# Designing a minibinder against prefoldin subunit beta

The target is prefoldin subunit beta from a Candidatus Aenigmatarchaeota archaeon: MTNTEDVQQILNKFQLYQQQMQNIVAQKTASSLELHEIKKALEEIEKTKEESVYKISGPILIKNSTEDVKKELKERDEILTVRIKSIEKQEKEIRAKMEELRKKLSELSAEGG

The starting binder has 66 residues: QESVFSAEEFASYYSGEDSEDVEEAFREFLEELRRNAANSGGYISPSELRKQVEAFVAKRPDFVLQ

This is the structural model for those sequences.
């Protein structure tokens, strides 16, 4: 009875960490996709010597200064890079907690000895 | 100075009278443009935009190259 309650408590915590991990992975995926798009945009913009570029914006294209777009995208790249590193740190912390619970569950399975 | 490319500017290539046909064609053009620009992050140079407008217009009998 007590061992069963301890196992249930561990499984409940594991499920909570799994939910947190799903949220963290979703944030990482979204930020990584945005960063990937920024790098593609910078690569394309570096190909042209024209002073302006168009951005597709819904039903219109908006003309912007090439240099202003480069500056904005490079700043955003830097922000996202830092954000992704922070998310990766959180991911490692949650994975470590989940592994700790897995070991505890294994120890409870051997408790009978 | 900021400028916009929209259905109004696209309409300069249209030789018909029905403004709703122009809007539909422009939506189709934008879909093609987005597919073609998927590897460019949603940006396109003015010269490349012109090339793609001209290529799209050349396929259609109600449009005239400028």
């Amino acid at each position: 009875m007590t061992n069963t309650e301890d196992v249930q408590q561990i499984l409940n915590k594991f499920q909570l960490y799994q939910q947190q991990m799903q949220n963290i992975v979703a944030q990482k995926t979204a930020s990584s996709l945005e960063l990937h798009e920024i790098k593609k945009a910078l690569e394309e913009i570096e190909k042209t010597k024209e002073e302006s570029v168009y951005k597709i914006s819904g039903p219109i294209l908006i003309k912007n200064s090439t240099e202003d777009v480069k500056k904005e995208l490079k700043e955003r790249d830097e922000i996202l890079t830092v954000r992704i590193k922070s998310i990766e740190k959180q991911e490692k912390e949650i994975r470590a907690k989940m592994e700790e619970l897995r070991k505890k569950l294994s120890e409870l399975s051997a408790e009978g000895g | 100075q900021e400028s916009v490319f929209s259905a109004e500017e696209f309409a300069s290539y249209y030789s018909g009278e029905d403004s709703e046909d122009v809007e539909e064609a422009f939506r189709e053009f934008l879909e093609e443009l987005r597919r073609n620009a998927a590897n460019s992050g949603g940006y396109i140079s003015p010269s490349e935009l012109r090339k793609q407008v001209e290529a799209f217009v050349a396929k259609r009998p109600d449009f005239v190259l400028q």

The site centres on the target's strands S52–I56 and I60–K63, the loop between them, and neighbouring helices. Binder residues 3–5 and 42–44 make backbone hydrogen bonds to these strands, while the binder's second and third helices add side-chain contacts. Every structure and outcome here is predicted, and none rests on measurement.

Each mutant is made from the current lead, initially the starting binder, and compared with it. Mutations always refer to the binder, and target residues are identified as such.

## E2D/Y43D/P46Q/S47L

Y43 lies against target A41, I45, V53, K55 and V69, and P46 against target E50, S52 and Y54. S47 hydrogen-bonds to target E50, and E2 grazes target K63. The predicted consequence of these mutations is much weaker binding, and the model cannot place the binder reliably. A charged aspartate probably suits Y43's largely nonpolar surroundings poorly, though the other mutations may contribute.

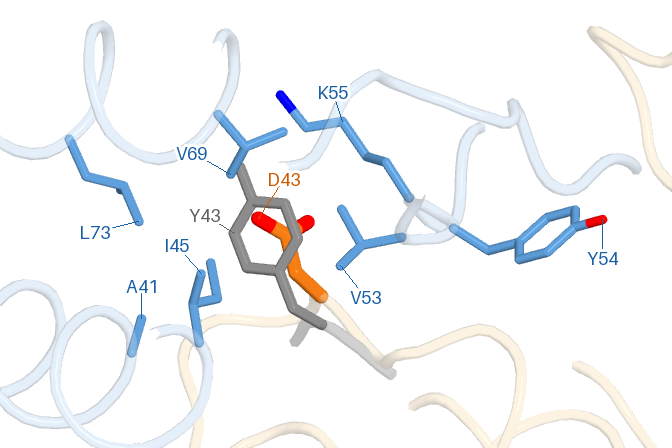
Y43D among target A41, I45, V53, K55 and V69, with the old side chain gray, the new one orange and the target blue. Throughout, dashed lines are the polar contacts of just the one model drawn; some don't hold up in repeat predictions, and the text doesn't count them.

## L33F/I44R/S47H/L49M

L33 touches target I56 and L61, and L49 target Y54 and L61. I44 pairs its backbone with target Y54, and S47 bonds to target E50. With these mutations, the target is predicted to be engaged far less well. F33 and M49 keep the nonpolar contacts, but binder R34, G42 and S45 lose hydrogen bonds, and binder E48 approaches the like-charged target E44. Bulkier side chains may push the interface out of alignment.

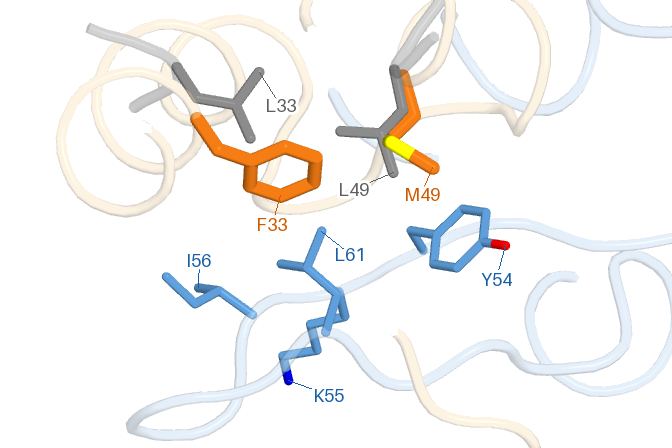
L33F and L49M beside target Y54, I56 and L61.

## E17K/S45L

Loop residue S45 touches target T48 and hydrogen-bonds to target E50, while E17 has no lasting contact. Binding is predicted to stay about the same, so the lead stands. L45 keeps the T48 contact without the hydrogen bond, suggesting that this bond is dispensable.

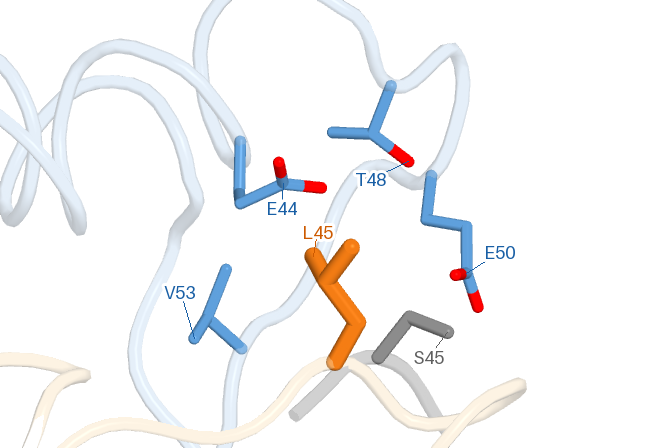
S45L near target T48 and E50.

## E2H/F5M

F5 rests on target Y54 and L61 and pairs its backbone with L61, while E2 only brushes target K63. The modelled result is weaker binding. H2 gains contacts with target I62 and N64, but M5 no longer reaches Y54. The aromatic ring probably covers this nonpolar patch better than a flexible methionine.

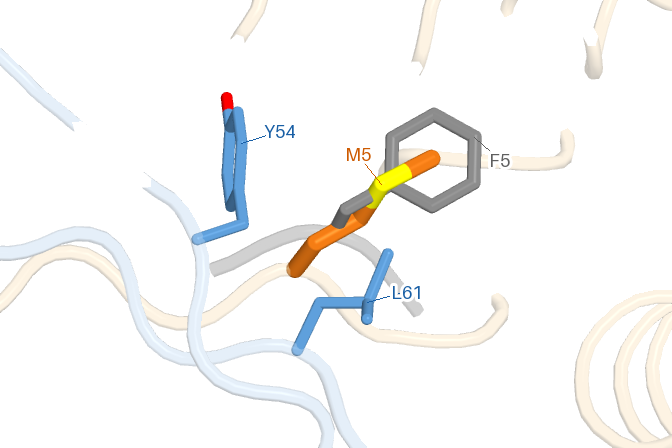
F5M beside target Y54 and L61.

## S3N/A37T/S40T/S45L

S3 pairs its backbone with target K63. In the second helix, A37 grazes target I56 and S40 touches target E44, while S45 meets target T48 and E50. This mutant is predicted to engage the target better, and it becomes the current lead.

T40 now lies against target K40 and A41, L45 against target T48, and binder G41 gains a backbone hydrogen bond to target K55. N3 and T37 behave like their predecessors. Since S45L brought no gain alongside E17K, threonine's extra methyl group at 40 is a plausible contributor, although nothing isolates it.

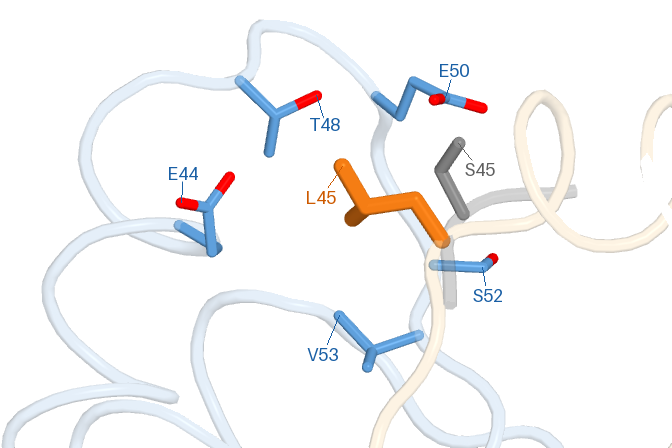
S45L with target E44, T48, E50 and V53.

## E8G/R27K/T40S/L45S

T40 touches target K40 and A41, and L45 target T48. E8 and R27 make no stable target contact. The calculation predicts weaker binding. The restored serines return to earlier partners, S40 to target E44 and S45 to target E50. This supports the threonine and leucine as a pair, though glycine at 8 could also loosen the first helix.

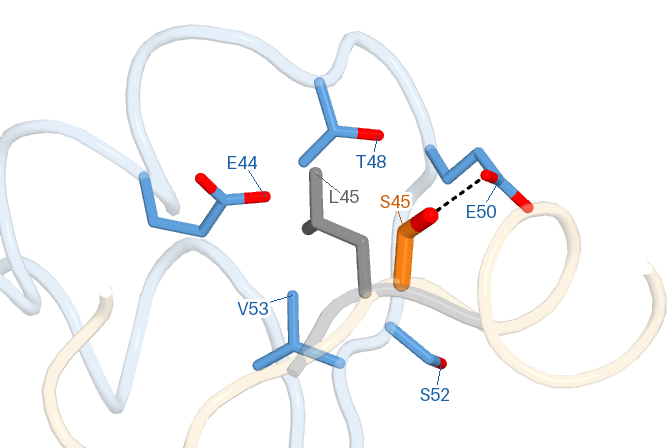
L45S near target T48 and E50.

## E2S/R50E

E2 sits at the fringe of target K63, and binder R50 has no regular partner on the target. Predicted binding holds, and the lead is unchanged. S2 bonds to K63 through its backbone, while the new glutamate stays clear of the target. Both positions seem tolerant.

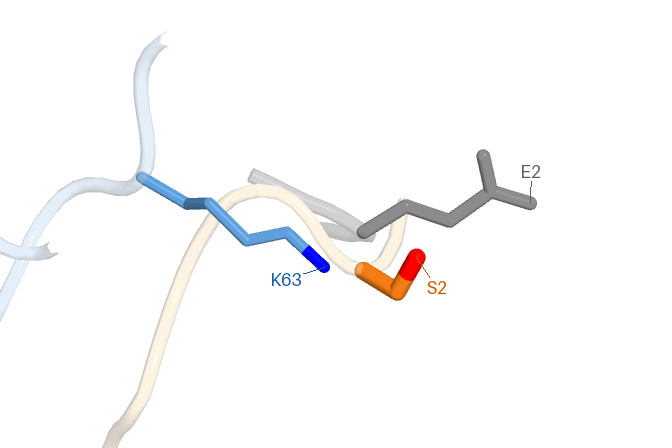
E2S beside target K63.

## G42D/P46V

G42 pairs its backbone with target I56, and P46, opening the third helix, rests on target S52 and Y54. The mutant is expected to engage the target less well. Those contacts survive and V46 adds a backbone bond to target E50, but binder G41 loses its bond to target K55. Glycine's conformational freedom and proline's rigidity may both help shape this loop.

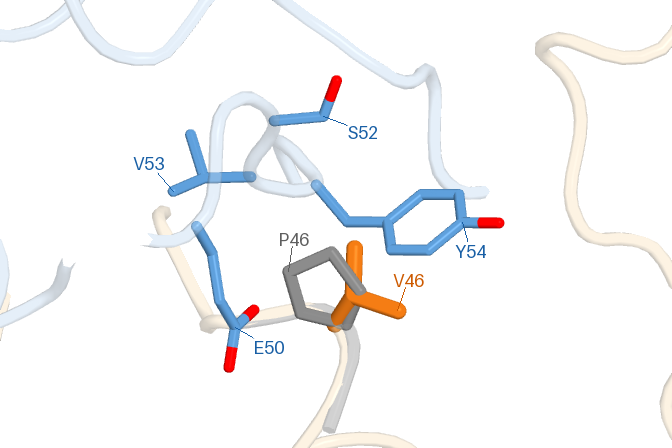
P46V near target E50, S52 and Y54.

## F5A/Y43F

F5 covers target Y54 and L61, while Y43 in the current lead meets target A41, V53, K55, V69 and L73. These mutations are predicted to weaken binding sharply. A5 scarcely reaches Y54 and loses the backbone pairing with L61. F43 keeps much of its site but leaves A41 and L73. Losing the ring at 5 is the likelier main cause, since it strips cover from a nonpolar patch.

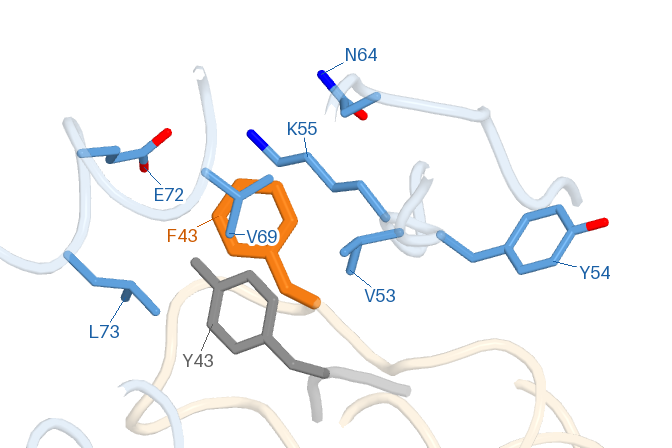
Y43F among target V53, K55, V69, E72 and L73.

## T37V/A38R

In the second helix, T37 lightly touches target I56, and A38 target E37. The predicted consequence is weaker binding. Both replacements remain marginal, and R38 forms no salt bridge with E37. Binder T40 loses target K40, and binder G41 its bond to target K55, perhaps because the end of the helix shifts.

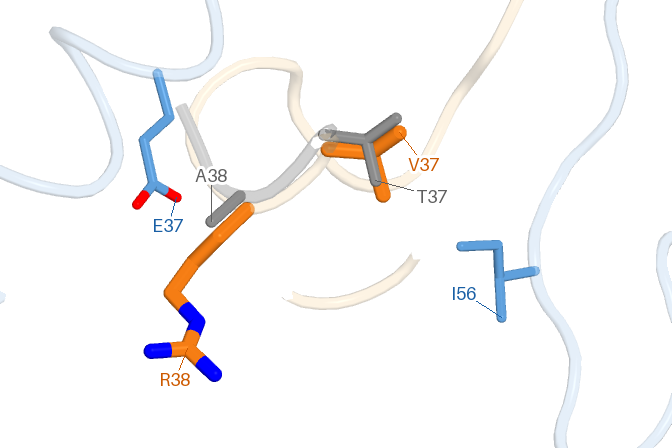
T37V and A38R near target I56 and E37.

## L30S/L33R

L30 rests on target P59, and L33 on target I56 and L61. With both replaced, modelled engagement is worse. S30 loses contact, while R33 bonds to the P59 backbone and keeps L61 but leaves I56. Binder R34 also loses its bond to target G58. Polar side chains appear to be poor substitutes on this greasy surface.

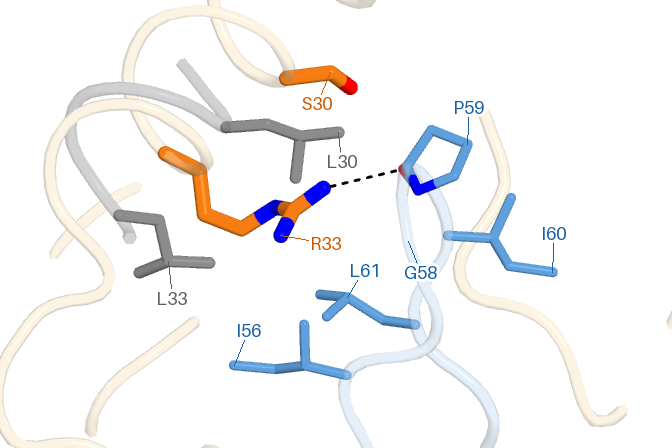
L30S and L33R with target I56, G58, P59 and L61.

## V4I/F5Q/L33A/Y43A

V4 touches target I60, F5 target Y54 and L61, and L33 target I56 and L61. Y43 spans the site around target V53 and V69. The calculation predicts far weaker binding and yields no trustworthy arrangement of the complex. Removing so much nonpolar surface probably undoes the interface, but individual effects cannot be separated.

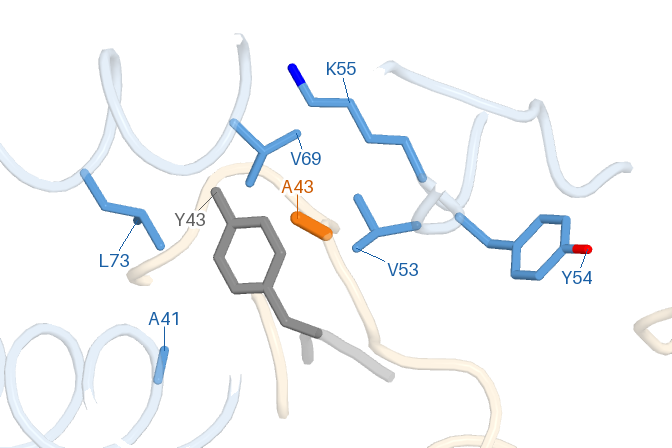
Y43A among target A41, V53, K55, V69 and L73.

## F26V/L45K

F26, in the second helix, skims target P59 and L61, while L45 lies against target T48. Predicted binding falls steeply, and the binder's position becomes uncertain. F26's faint contacts do not explain this. Its ring may support the binder's own fold, or lysine may fit poorly at 45.

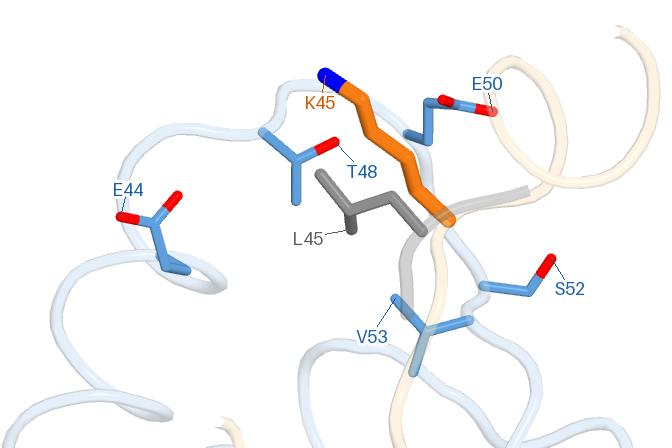
L45K near target E44, T48 and E50.

## L30Q/L33F

L30 covers target P59, and L33 meets target I56 and L61. The target is predicted to be held less well. Q30 nearly loses P59, and although F33 retains both partners, binder R34 loses target I56 and its bond to target G58. That bond has disappeared in every interpretable model with position 33 changed, hinting that leucine's size helps seat this helix.

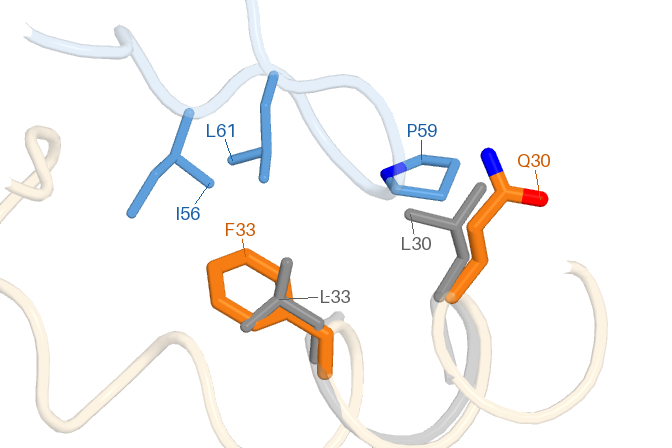
L30Q and L33F near target I56, P59 and L61, with the old binder laid onto the new pose.

## A38I/G41E/G42Q/Y43F

A38 grazes target E37, the backbones of G41 and G42 bond to target K55 and I56, and Y43 fills its site around target V53. The modelled result is much weaker binding. E41 gains a salt bridge with target K40 but loses the K55 bond, and binder T40 leaves target K40 and A41. F43 also leaves A41. Replacing both glycines may distort the turn more than a salt bridge can repay.

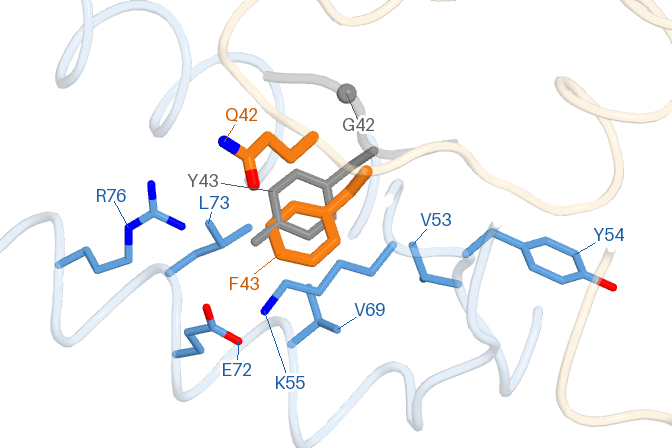
G42Q and Y43F with target V53, K55, V69 and L73.

## L30M/P46W

L30 sits on target P59, and P46 on target S52 and Y54. Binding is predicted to worsen. M30 moves to target I60 and L61, while W46 keeps Y54, loses S52 and adds a backbone bond to target E50. Both remain nonpolar, so shape probably matters as well as hydrophobicity.

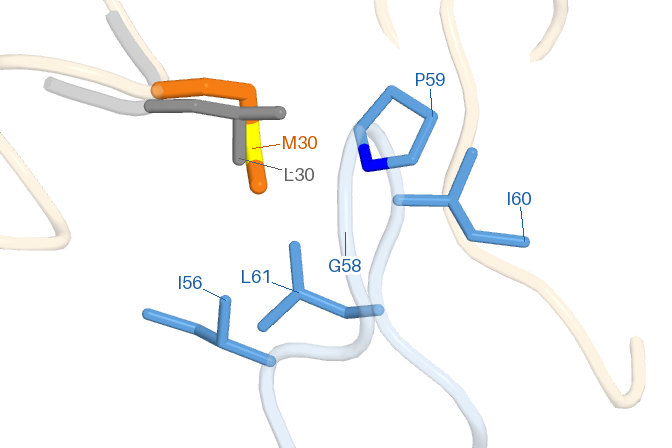
L30M near target P59, I60 and L61.

## N3G/F26Y/Y43F/S47M

N3 pairs with target K63, F26 skims target P59 and L61, Y43 reaches from target A41 to L73, and S47 hydrogen-bonds to target E50. Expected engagement is poorer than the lead's. G3 keeps the pairing and Y26 bonds to the P59 backbone, but M47 gives up the E50 bonds and F43 again leaves A41. Either lost hydroxyl, at 43 or 47, could contribute.

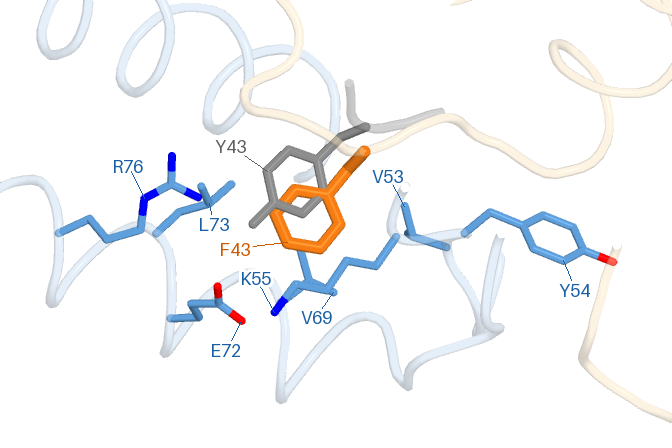
Y43F with target V53, K55, V69 and L73.

## Y43H/P46E

Y43 contacts target A41, V53, K55, V69 and L73, and P46 target S52 and Y54. The calculation predicts weaker binding. H43 falls short of V69 and L73, E46 loses S52, and binder G41 loses its bond to target K55. The smaller ring probably underfills the site, and glutamate may sit uneasily near target E50.

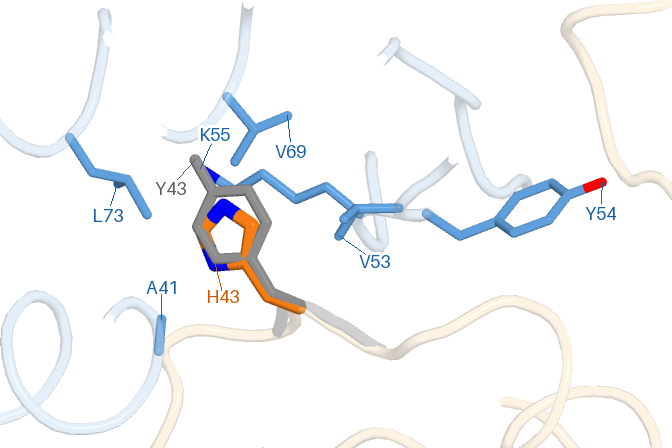
Y43H among target A41, V53, K55, V69 and L73.

## N39D/E48A

N39, in the second helix, grazes target H36, E37 and K40. E48, in the third, has no persistent target contact. Predicted binding improves, and this mutant becomes the current lead. The contacts do not explain the gain, since D39 stays peripheral and A48 stays off the target. Aspartate might attract target K40, or removing E48 might ease repulsion from target E44.

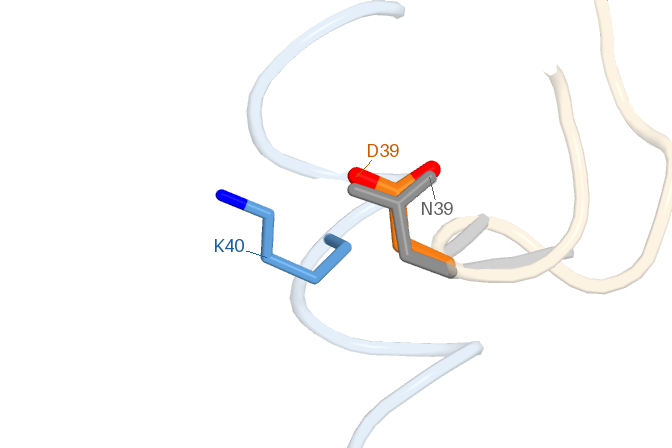
N39D near target K40.

## The resulting design

The best design overall carries S3N/A37T/N39D/S40T/S45L/E48A. It is predicted to bind far better than the starting binder, with a confidently modelled interface.

Its sequence is: QENVFSAEEFASYYSGEDSEDVEEAFREFLEELRRNTADTGGYILPSALRKQVEAFVAKRPDFVLQ

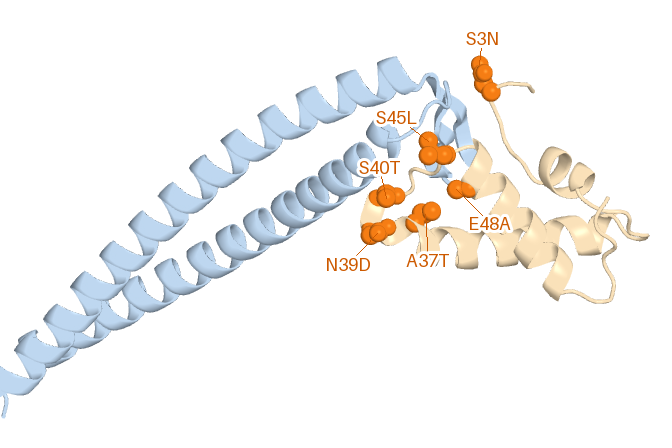
The whole final complex, with the target pale blue, the binder pale orange and side chains that differ from the start as orange spheres.

## What this target wants from a binder

Because mutations came in groups, these preferences are inferences. The predictions favor backbone pairing along both target strands: binder 3 and 5 with target K63 and L61, and binder 42 and 44 with target I56 and Y54.

They also favor close nonpolar cover over target Y54, I56, P59 and L61, supplied by phenylalanine at binder position 5 and leucines at 30, 33 and 49. Tyrosine at 43 best spans target A41, V53, K55, V69 and L73. Around it, the models prefer glycines at 41 and 42, proline at 46, and serine at 47 to bond with target E50. At the edges, threonine at 40 with leucine at 45, and aspartate at 39 with alanine at 48, accompany the predicted gains.

The predictions argue against shrinking F5, F26 or Y43, putting polar or bulkier residues at 30 and 33, and adding side chains to the glycine turn. A new hydrogen bond or salt bridge appears to be a poor trade for the fit of this core.